Side-chain swaps in a minibinder against a TIGR00725 family protein

The target is a TIGR00725 family protein from Aeromonadaceae, possibly a single domain of it: MTFFEQKITFNDRQVTDSNSHLLPSAIRPLADQCWPDSLIGQTLTPLTALTLLAASGEIYQRSPVAVIGPNIATEEEYKLAEDLGKALAGYGIPIICGGRTGVMEAVAKGAAIKAGQVIGLLPDEEAHHANPWITTVIATGIGKARNSIIAQAAACLVAIGGSHGTMTEMAFGKHYDKQVFTLSDYPKIPGCLRLASVDDALAAVAAALFGLEVQS

The starting binder has 71 residues: DEEFFDEFFRKLREEADEHDGDEDVIRRVIREWADRYGGDKERFIAMLRRIKPLSGSESLRDEMIEEVRRR

This is the structural model for those sequences.
């Protein structure tokens, strides 16, 4: 797959592609901060870059990755979400989800294995409705409309199974020009990329986070 | 039976998402479909075991499995 082989180049504060074009990275240095010395001047895969960023121990400005899916998960969907959450957290990638059950719970539970940060953007007015693995709870009280906020906040989205709610988030993602990946055959939304495994999703997410367009 | 369980799962998933995973809604849907199922209870129970619906709701799933078994 080409996105496993794509390389990006770091200068003091920017990320460029193989043609030296600036990439619209969702990970950015804070004010007066540069990329770590381990990255500056290097040409690396996105995953290698994330590894070095995590090793630096420094905080960078980040948009989260959305993980979306139904409140009722099959055993297979739950395991996929748990594995994805663990993988994302292992690379220091913050996660946003709807904060409730099923896939949303599984991804937060998986992230907890690596002490990951998970933002729960709840439909509810009250924070106590969050599943117990959410680390940052945002009660919105706007119900299903919060799905558009999740899609807008995300650098990219990964869907696992779903119903009409998941379809709305995938569709909002495409409407907002986000990359939308799925680890399941359903739901199907034009422009969303079906990936075969958590490993493929992690590589695609890493590329998307640094502003590369993922192609199959 | 396969068509029945596909429709049950689809309905359960849609109702749960409509109501943000509300456990009383999940119980209602499971009861309704358990009452409609004319086949072997253990097949319905096997379907329920494939579901991980809520934080702490493995107890809900186990509760509903035991309720179906008693019917």
């Amino acid at each position: 797959m080409t996105f496993f082989e794509q390389k990006i180049t770091f200068n003091d504060r920017q990320v460029t592609d193989s043609n030296s074009h600036l990439l619209p990275s969702a990970i950015r240095p804070l004010a007066d901060q540069c990329w770590p010395d381990s990255l500056i001047g290097q040409t690396l895969t996105p995953l290698t870059a994330l590894t070095l960023l995590a090793a630096s121990g420094e905080i960078y400005q980040r948009s989260p990755v959305a993980v979306i899916g139904p409140n009722i998960a099959t055993e297979e969907e739950y395991k996929l979400a748990e594995d994805l959450g663990k993988a994302l957290a292992g690379y220091g990638i913050p996660i946003i989800c709807g904060g409730r059950t099923g896939v949303m719970e599984a991804v937060a539970k998986g992230a907890a294995i690596k002490a990951g940060q998970v933002i729960g953007l709840l439909p509810d007015e009250e924070a106590h409705h969050a599943n117990p693995w959410i680390t940052t709870v945002i009660a919105t009280g706007i119900g299903k409309a919060r799905n558009s906020i999740i899609a807008q906040a995300a650098a990219c989205l990964v869907a696992i199974g779903g119903s009409h709610g998941t379809m709305t988030e995938m569709a909002f993602g495409k409407h907002y020009d986000k990359q939308v990946f799925t680890l399941s055959d359903y739901p199907k939304i034009p422009g969303c990329l079906r990936l075969a495994s958590v490993d493929d999703a992690l590589a695609a997410v890493a590329a998307a986070l640094f502003g590369l367009e993922v192609q199959s | 039976d396969e068509e029945f369980f596909d429709e049950f799962f689809r309905k359960l998933r849609e109702e749960a998402d409509e109501h943000d995973g509300d456990e009383d809604v999940i119980r209602r849907v499971i009861r309704e479909w358990a009452d409609r199922y004319g086949g072997d209870k253990e097949r319905f129970i096997a379907m329920l075991r494939r579901i991980k619906p809520l934080s702490g709701s493995e107890s809900l799933r186990d509760e509903m499995i035991e309720e179906v078994r008693r019917r």

The site centres on the target loop from Pro70 to Thr74, with acidic Glu75 and Glu77 beside it and further loops around Thr101 and Ser163. The binder meets it mainly through its first and third helices. Every outcome here is computed from the interface of a predicted structure, and nothing is measured.

Q: The starting design is the current lead. What happens on swapping binder Pro53 to Glu, in helix 3?

A: The swap is predicted to be neutral and is dropped. Proline has no lasting target contact, and glutamate only grazes target Tyr78 and Glu105.

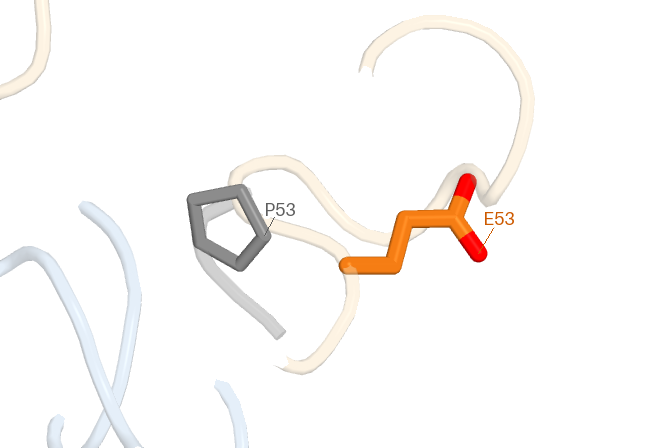
Pro53 to Glu is shown with the old binder overlaid on the new pose, the old side chain gray and the new orange; target residues, otherwise blue, are too distant to appear. Throughout, dashed lines are the polar contacts of just the one model drawn; the text follows the consensus of the predictions, so the two can differ.

Q: How does binder Leu12 to Tyr, in helix 1, fare?

A: The predicted effect is strongly negative. Leucine rests against target Ile72, whereas the tyrosine variant cannot be placed reliably on the target. The larger, polar-tipped ring may not fit this hydrophobic contact.

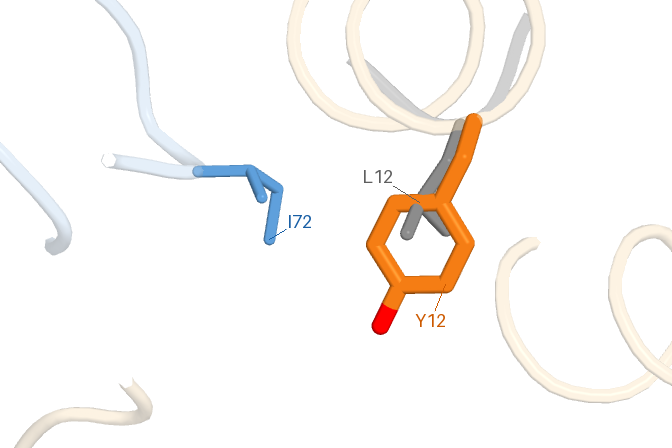
Leu12 to Tyr is shown beside target Ile72.

Q: What about binder Arg61 to Phe, in helix 4?

A: This is predicted to be strongly beneficial, and it becomes the current lead. Neither side chain keeps contact with the target, but the pose shifts. Binder Arg13 moves its packing from target Pro70 and Ser163 to Ile72, and binder Asp17 settles against target Ser163. The benefit is presumably indirect, perhaps through the binder's own packing.

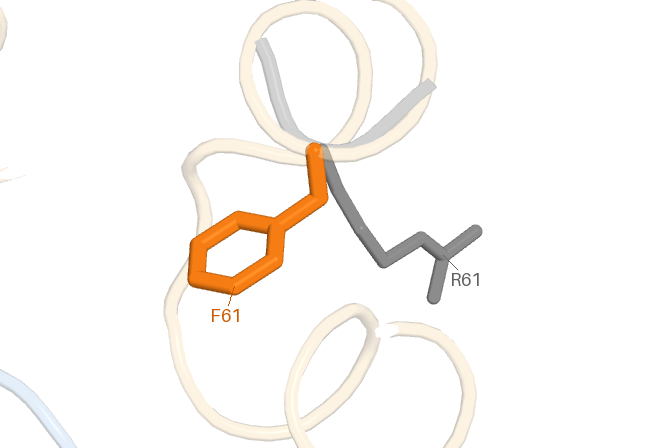
Arg61 to Phe is shown with the old binder overlaid on the new pose and no target residue near enough to draw.

Q: What follows from binder Ser57 to Thr, in the loop after helix 3?

A: The predicted effect is neutral, so serine stays. Both residues merely brush target Thr101, and the added methyl group finds no new partner.

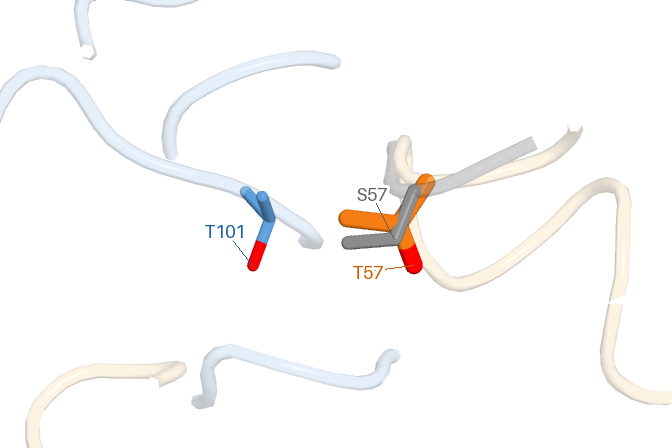
Ser57 to Thr is shown near target Thr101.

Q: How does binder Ile51 to Phe, in helix 3, compare?

A: It is predicted to be strongly deleterious. Isoleucine's light touch on target Ile72 disappears, and binder Leu54 comes off target Tyr78. So small a direct contact explains little, though the ring may disturb how helix 3 sits.

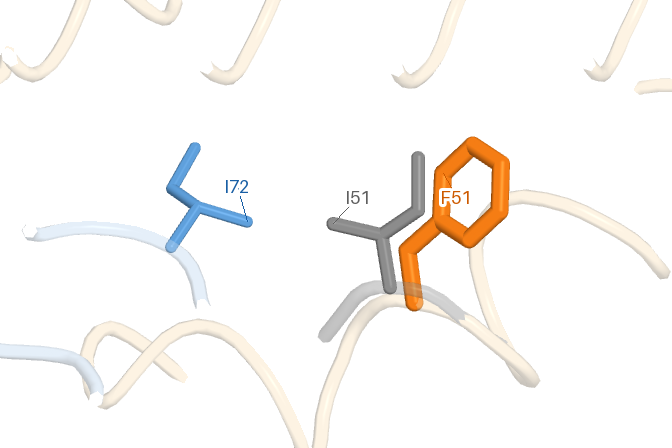
Ile51 to Phe is shown with target Ile72.

Q: This round takes binder Arg13 to Gln, in helix 1. What results?

A: The predicted effect is negative. Glutamine keeps the hydrogen bond to the backbone of target Ile72, but packs against Pro70 instead and loses the salt bridge to target Glu77. That charge pairing probably matters.

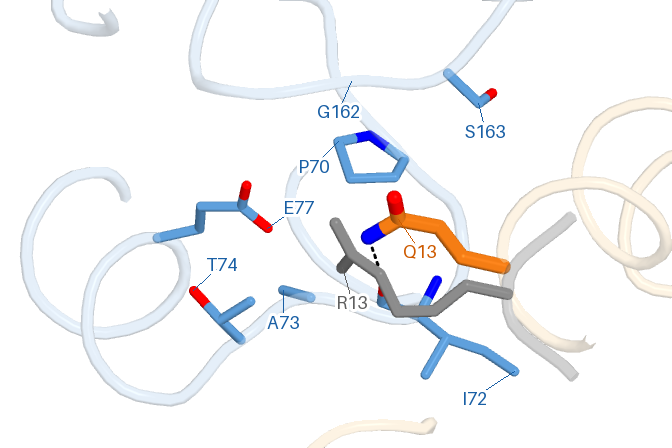
Arg13 to Gln is shown among target residues including Pro70, Ile72 and Glu77.

Q: What does binder Ser55 to Asp, in helix 3, do?

A: A large negative effect is predicted. Serine's backbone hydrogen bond to target Thr101 gives way to contact with target Trp133 and a salt bridge with Lys109, while binder Arg50 loses its salt bridge to target Glu75. The new charge may draw the helix out of position.

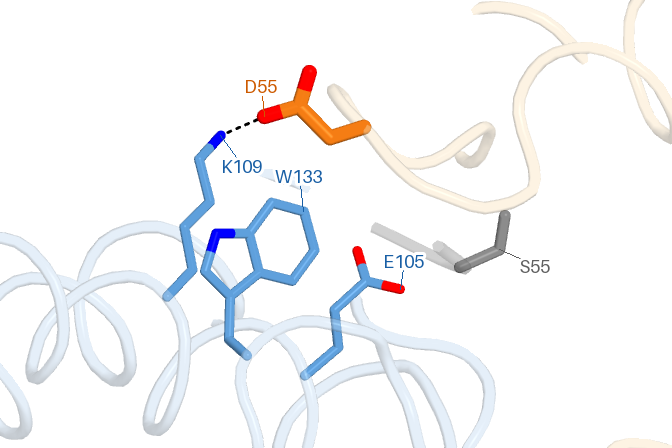
Ser55 to Asp is shown with target Glu105, Lys109 and Trp133, the old binder overlaid on the new pose.

Q: And binder Ala16 to Arg, in helix 1?

A: The swap is predicted to be strongly deleterious. Alanine sits against target Ile72. Arginine does too, and also reaches target Asn71 and Thr101, but binder Leu12 and Arg13 both lose their packing on Ile72. The long side chain seems to crowd out its neighbours.

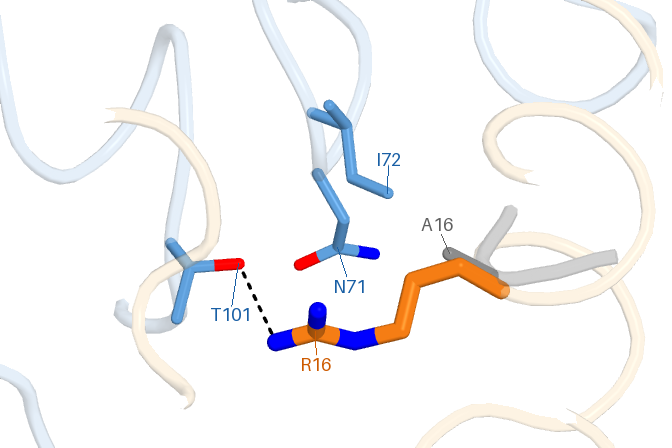
Ala16 to Arg is shown with target Asn71, Ile72 and Thr101.

Q: What comes of binder Ser55 to Leu?

A: Its predicted effect is strongly negative. Leucine lies against target Ile72 and Thr101, but the backbone hydrogen bond to Thr101 goes, as does the one between binder Leu54 and target Ala73. Hydrophobic contact apparently does not make up for disturbed backbone pairing.

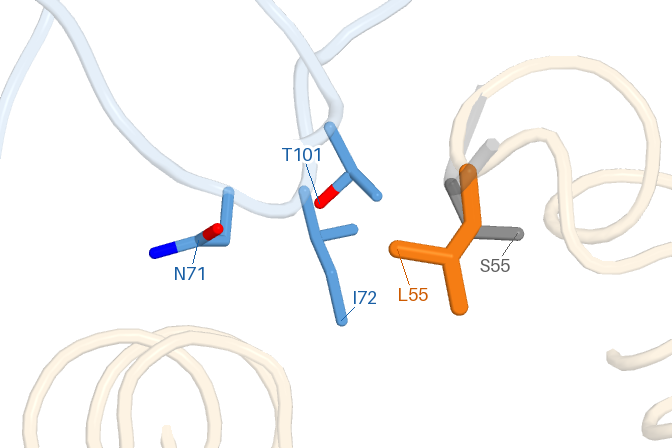
Ser55 to Leu is shown with target Asn71, Ile72 and Thr101.

Q: How does binder Asp17 to Glu, in helix 1, turn out?

A: It is predicted to be deleterious. Aspartate hydrogen-bonds to target Asn71 and Ser163. Glutamate leaves Asn71 and bonds to the target backbone at Ser163, Gly165 and Thr166. These are reasonable partners for a carboxylate, so the contacts alone do not explain the decline.

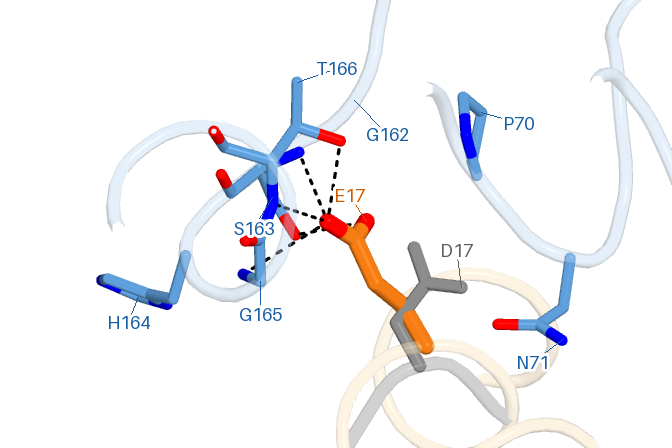
Asp17 to Glu is shown with target Pro70, Asn71 and Gly162 through Thr166.

Q: What is the effect of binder Ser57 to Tyr?

A: The prediction is neutral, and the swap is not kept. The ring turns a glancing contact with target Thr101 into real packing, yet this loop position seems to gain little from it.

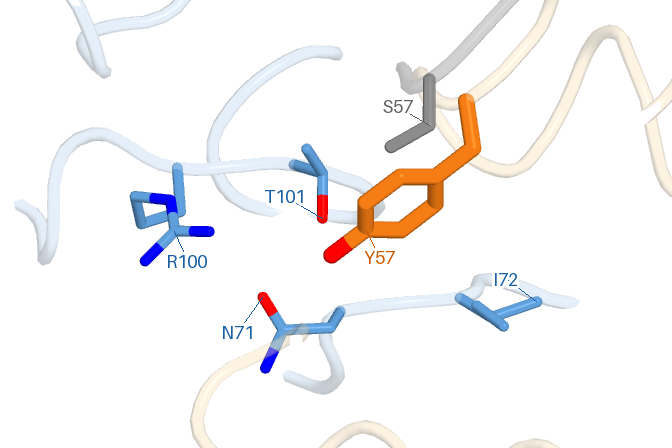
Ser57 to Tyr is shown with target Asn71, Ile72, Arg100 and Thr101.

Q: This round changes binder Gly21 to Ala, in the loop after helix 1. What happens?

A: The predicted effect is negligible, so glycine remains. Glycine skims target Asn71 and Arg100, while alanine rests on Asn71. There appears to be room for a methyl group but no need for one.

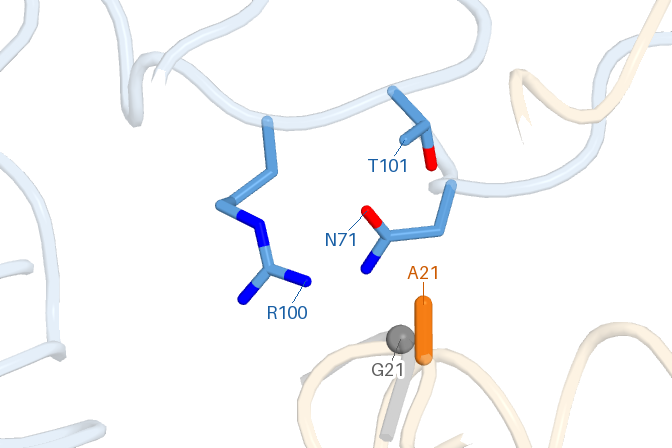
Gly21 to Ala is shown with target Asn71, Arg100 and Thr101.

Q: How about binder Leu54 to Met, in helix 3?

A: This swap is predicted to be deleterious. Leucine covers target Ala73, Thr74, Glu75 and Tyr78, with a backbone hydrogen bond to Ala73. Methionine loses Ala73 altogether, and binder Ser55 loses its bond to target Thr101. Leucine's branched shape may seat this segment better.

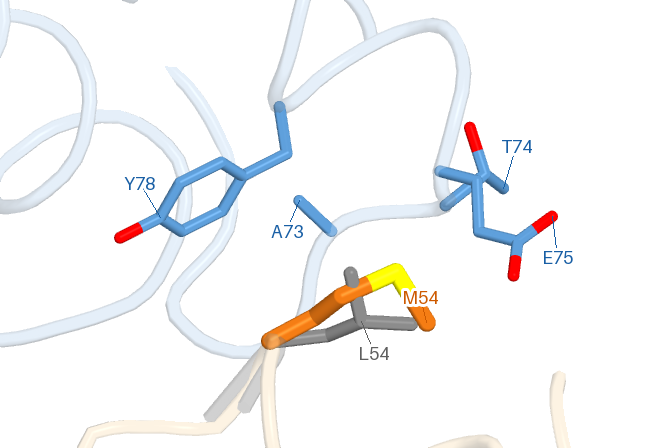
Leu54 to Met is shown with target Ala73, Thr74, Glu75 and Tyr78.

Q: What does binder Ala16 to Ser bring?

A: The predicted effect is negative. Serine stays on target Ile72 and adds a backbone hydrogen bond to Asn71, but packing is lost between binder Arg13 and target Ile72, and between binder Asp17 and target Ser163. Together with the arginine result, this suggests a position suited to something small and nonpolar.

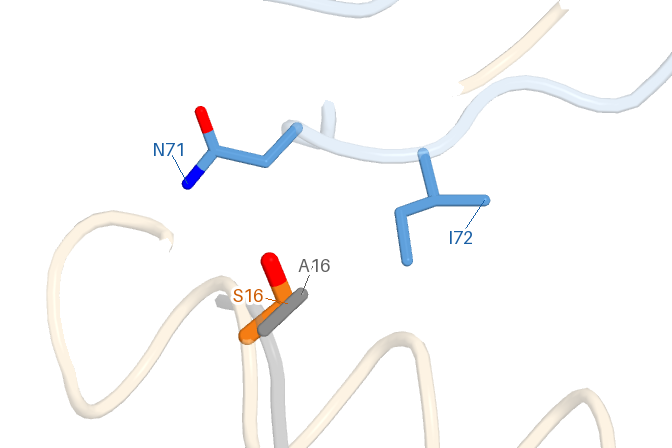
Ala16 to Ser is shown with target Asn71 and Ile72.

Q: What comes of binder Ser55 to Tyr?

A: The predicted effect is strongly positive, and this design, which retains Phe61, becomes the current lead. In place of serine's bond to target Thr101, tyrosine packs against target Ile72 and Thr101 and pairs its backbone with that of Gly102. Leucine reaches the same two side chains, so the advantage may lie in a flat ring that covers them while allowing backbone bonds to target Gly102 and Ala73.

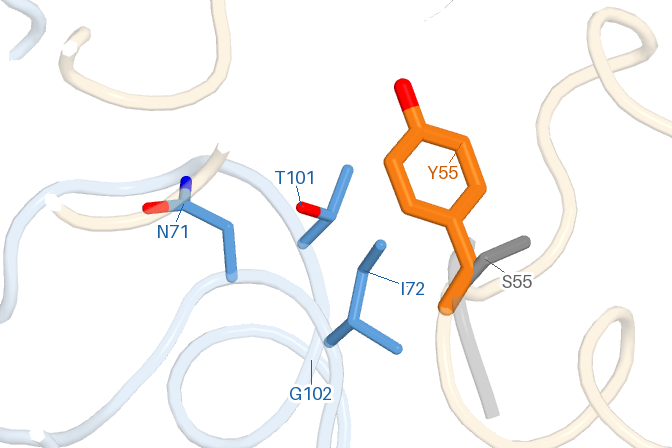
Ser55 to Tyr is shown with target Asn71, Ile72, Thr101 and Gly102.

Q: How does binder Glu14 to Arg, in helix 1, fare?

A: It is predicted to be neutral and is set aside. Either residue only grazes target Ser163, which probably explains why reversing the charge matters so little.

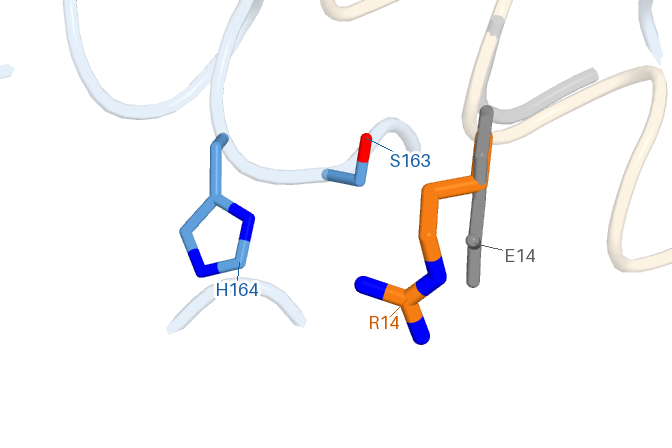
Glu14 to Arg is shown with target Ser163 and His164.

Q: What happens with binder Leu54 to Lys?

A: A strongly deleterious effect is predicted. Lysine keeps the backbone bond to target Ala73 but loses contact with Thr74, and the salt bridge from binder Arg50 to target Glu75 breaks. Like methionine, lysine lacks leucine's branching, and its charge may also compete with Arg50.

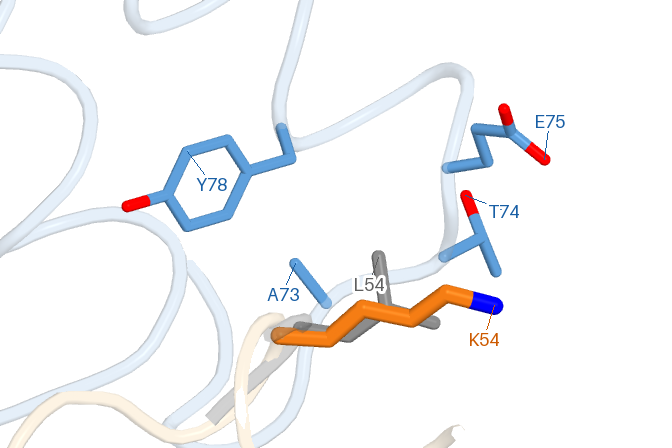
Leu54 to Lys is shown with target Ala73, Thr74, Glu75 and Tyr78.

The best design overall carries Arg61 to Phe and Ser55 to Tyr. Its interface is confidently modelled, and the predicted effect relative to the start is strongly positive: DEEFFDEFFRKLREEADEHDGDEDVIRRVIREWADRYGGDKERFIAMLRRIKPLYGSESLFDEMIEEVRRR

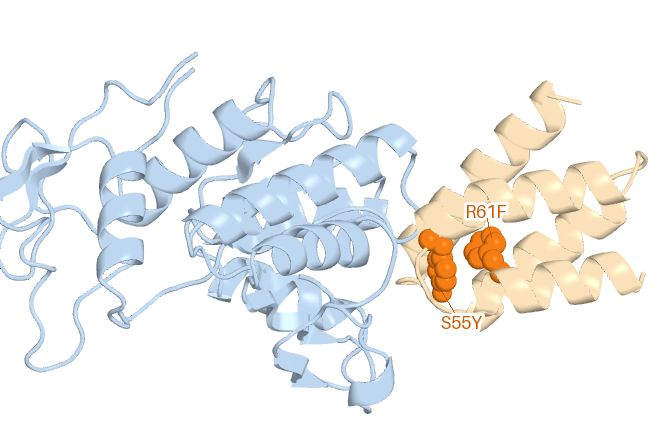
The final complex is shown with the target pale blue, the binder pale orange and the side chains that differ from the start as orange spheres.

The predictions favor a binder that surrounds target Ile72 with well-fitted hydrophobic groups: leucine at binder position 12, a small alanine at 16 and a tyrosine ring at 55. Binder Leu54 and Tyr55 add backbone hydrogen bonds to target Ala73 and Gly102. Around them, binder Arg13 and Arg50 pair with target Glu77 and Glu75, and the short acid of binder Asp17 engages target Ser163, Gly165 and Thr166. Binder Phe61 and Ile51 are favored despite little or no direct contact, while positions 14, 21, 53 and 57 are indifferent to the swaps tried.

The predictions disfavor the aromatic replacements tried at binder positions 12 and 51, large or polar residues at 16, loss of the charge at 13, a longer acid at 17, unbranched chains at 54, and aspartate or leucine at 55. Extra contacts are no guarantee of better predicted binding, especially when they displace those of neighbouring residues.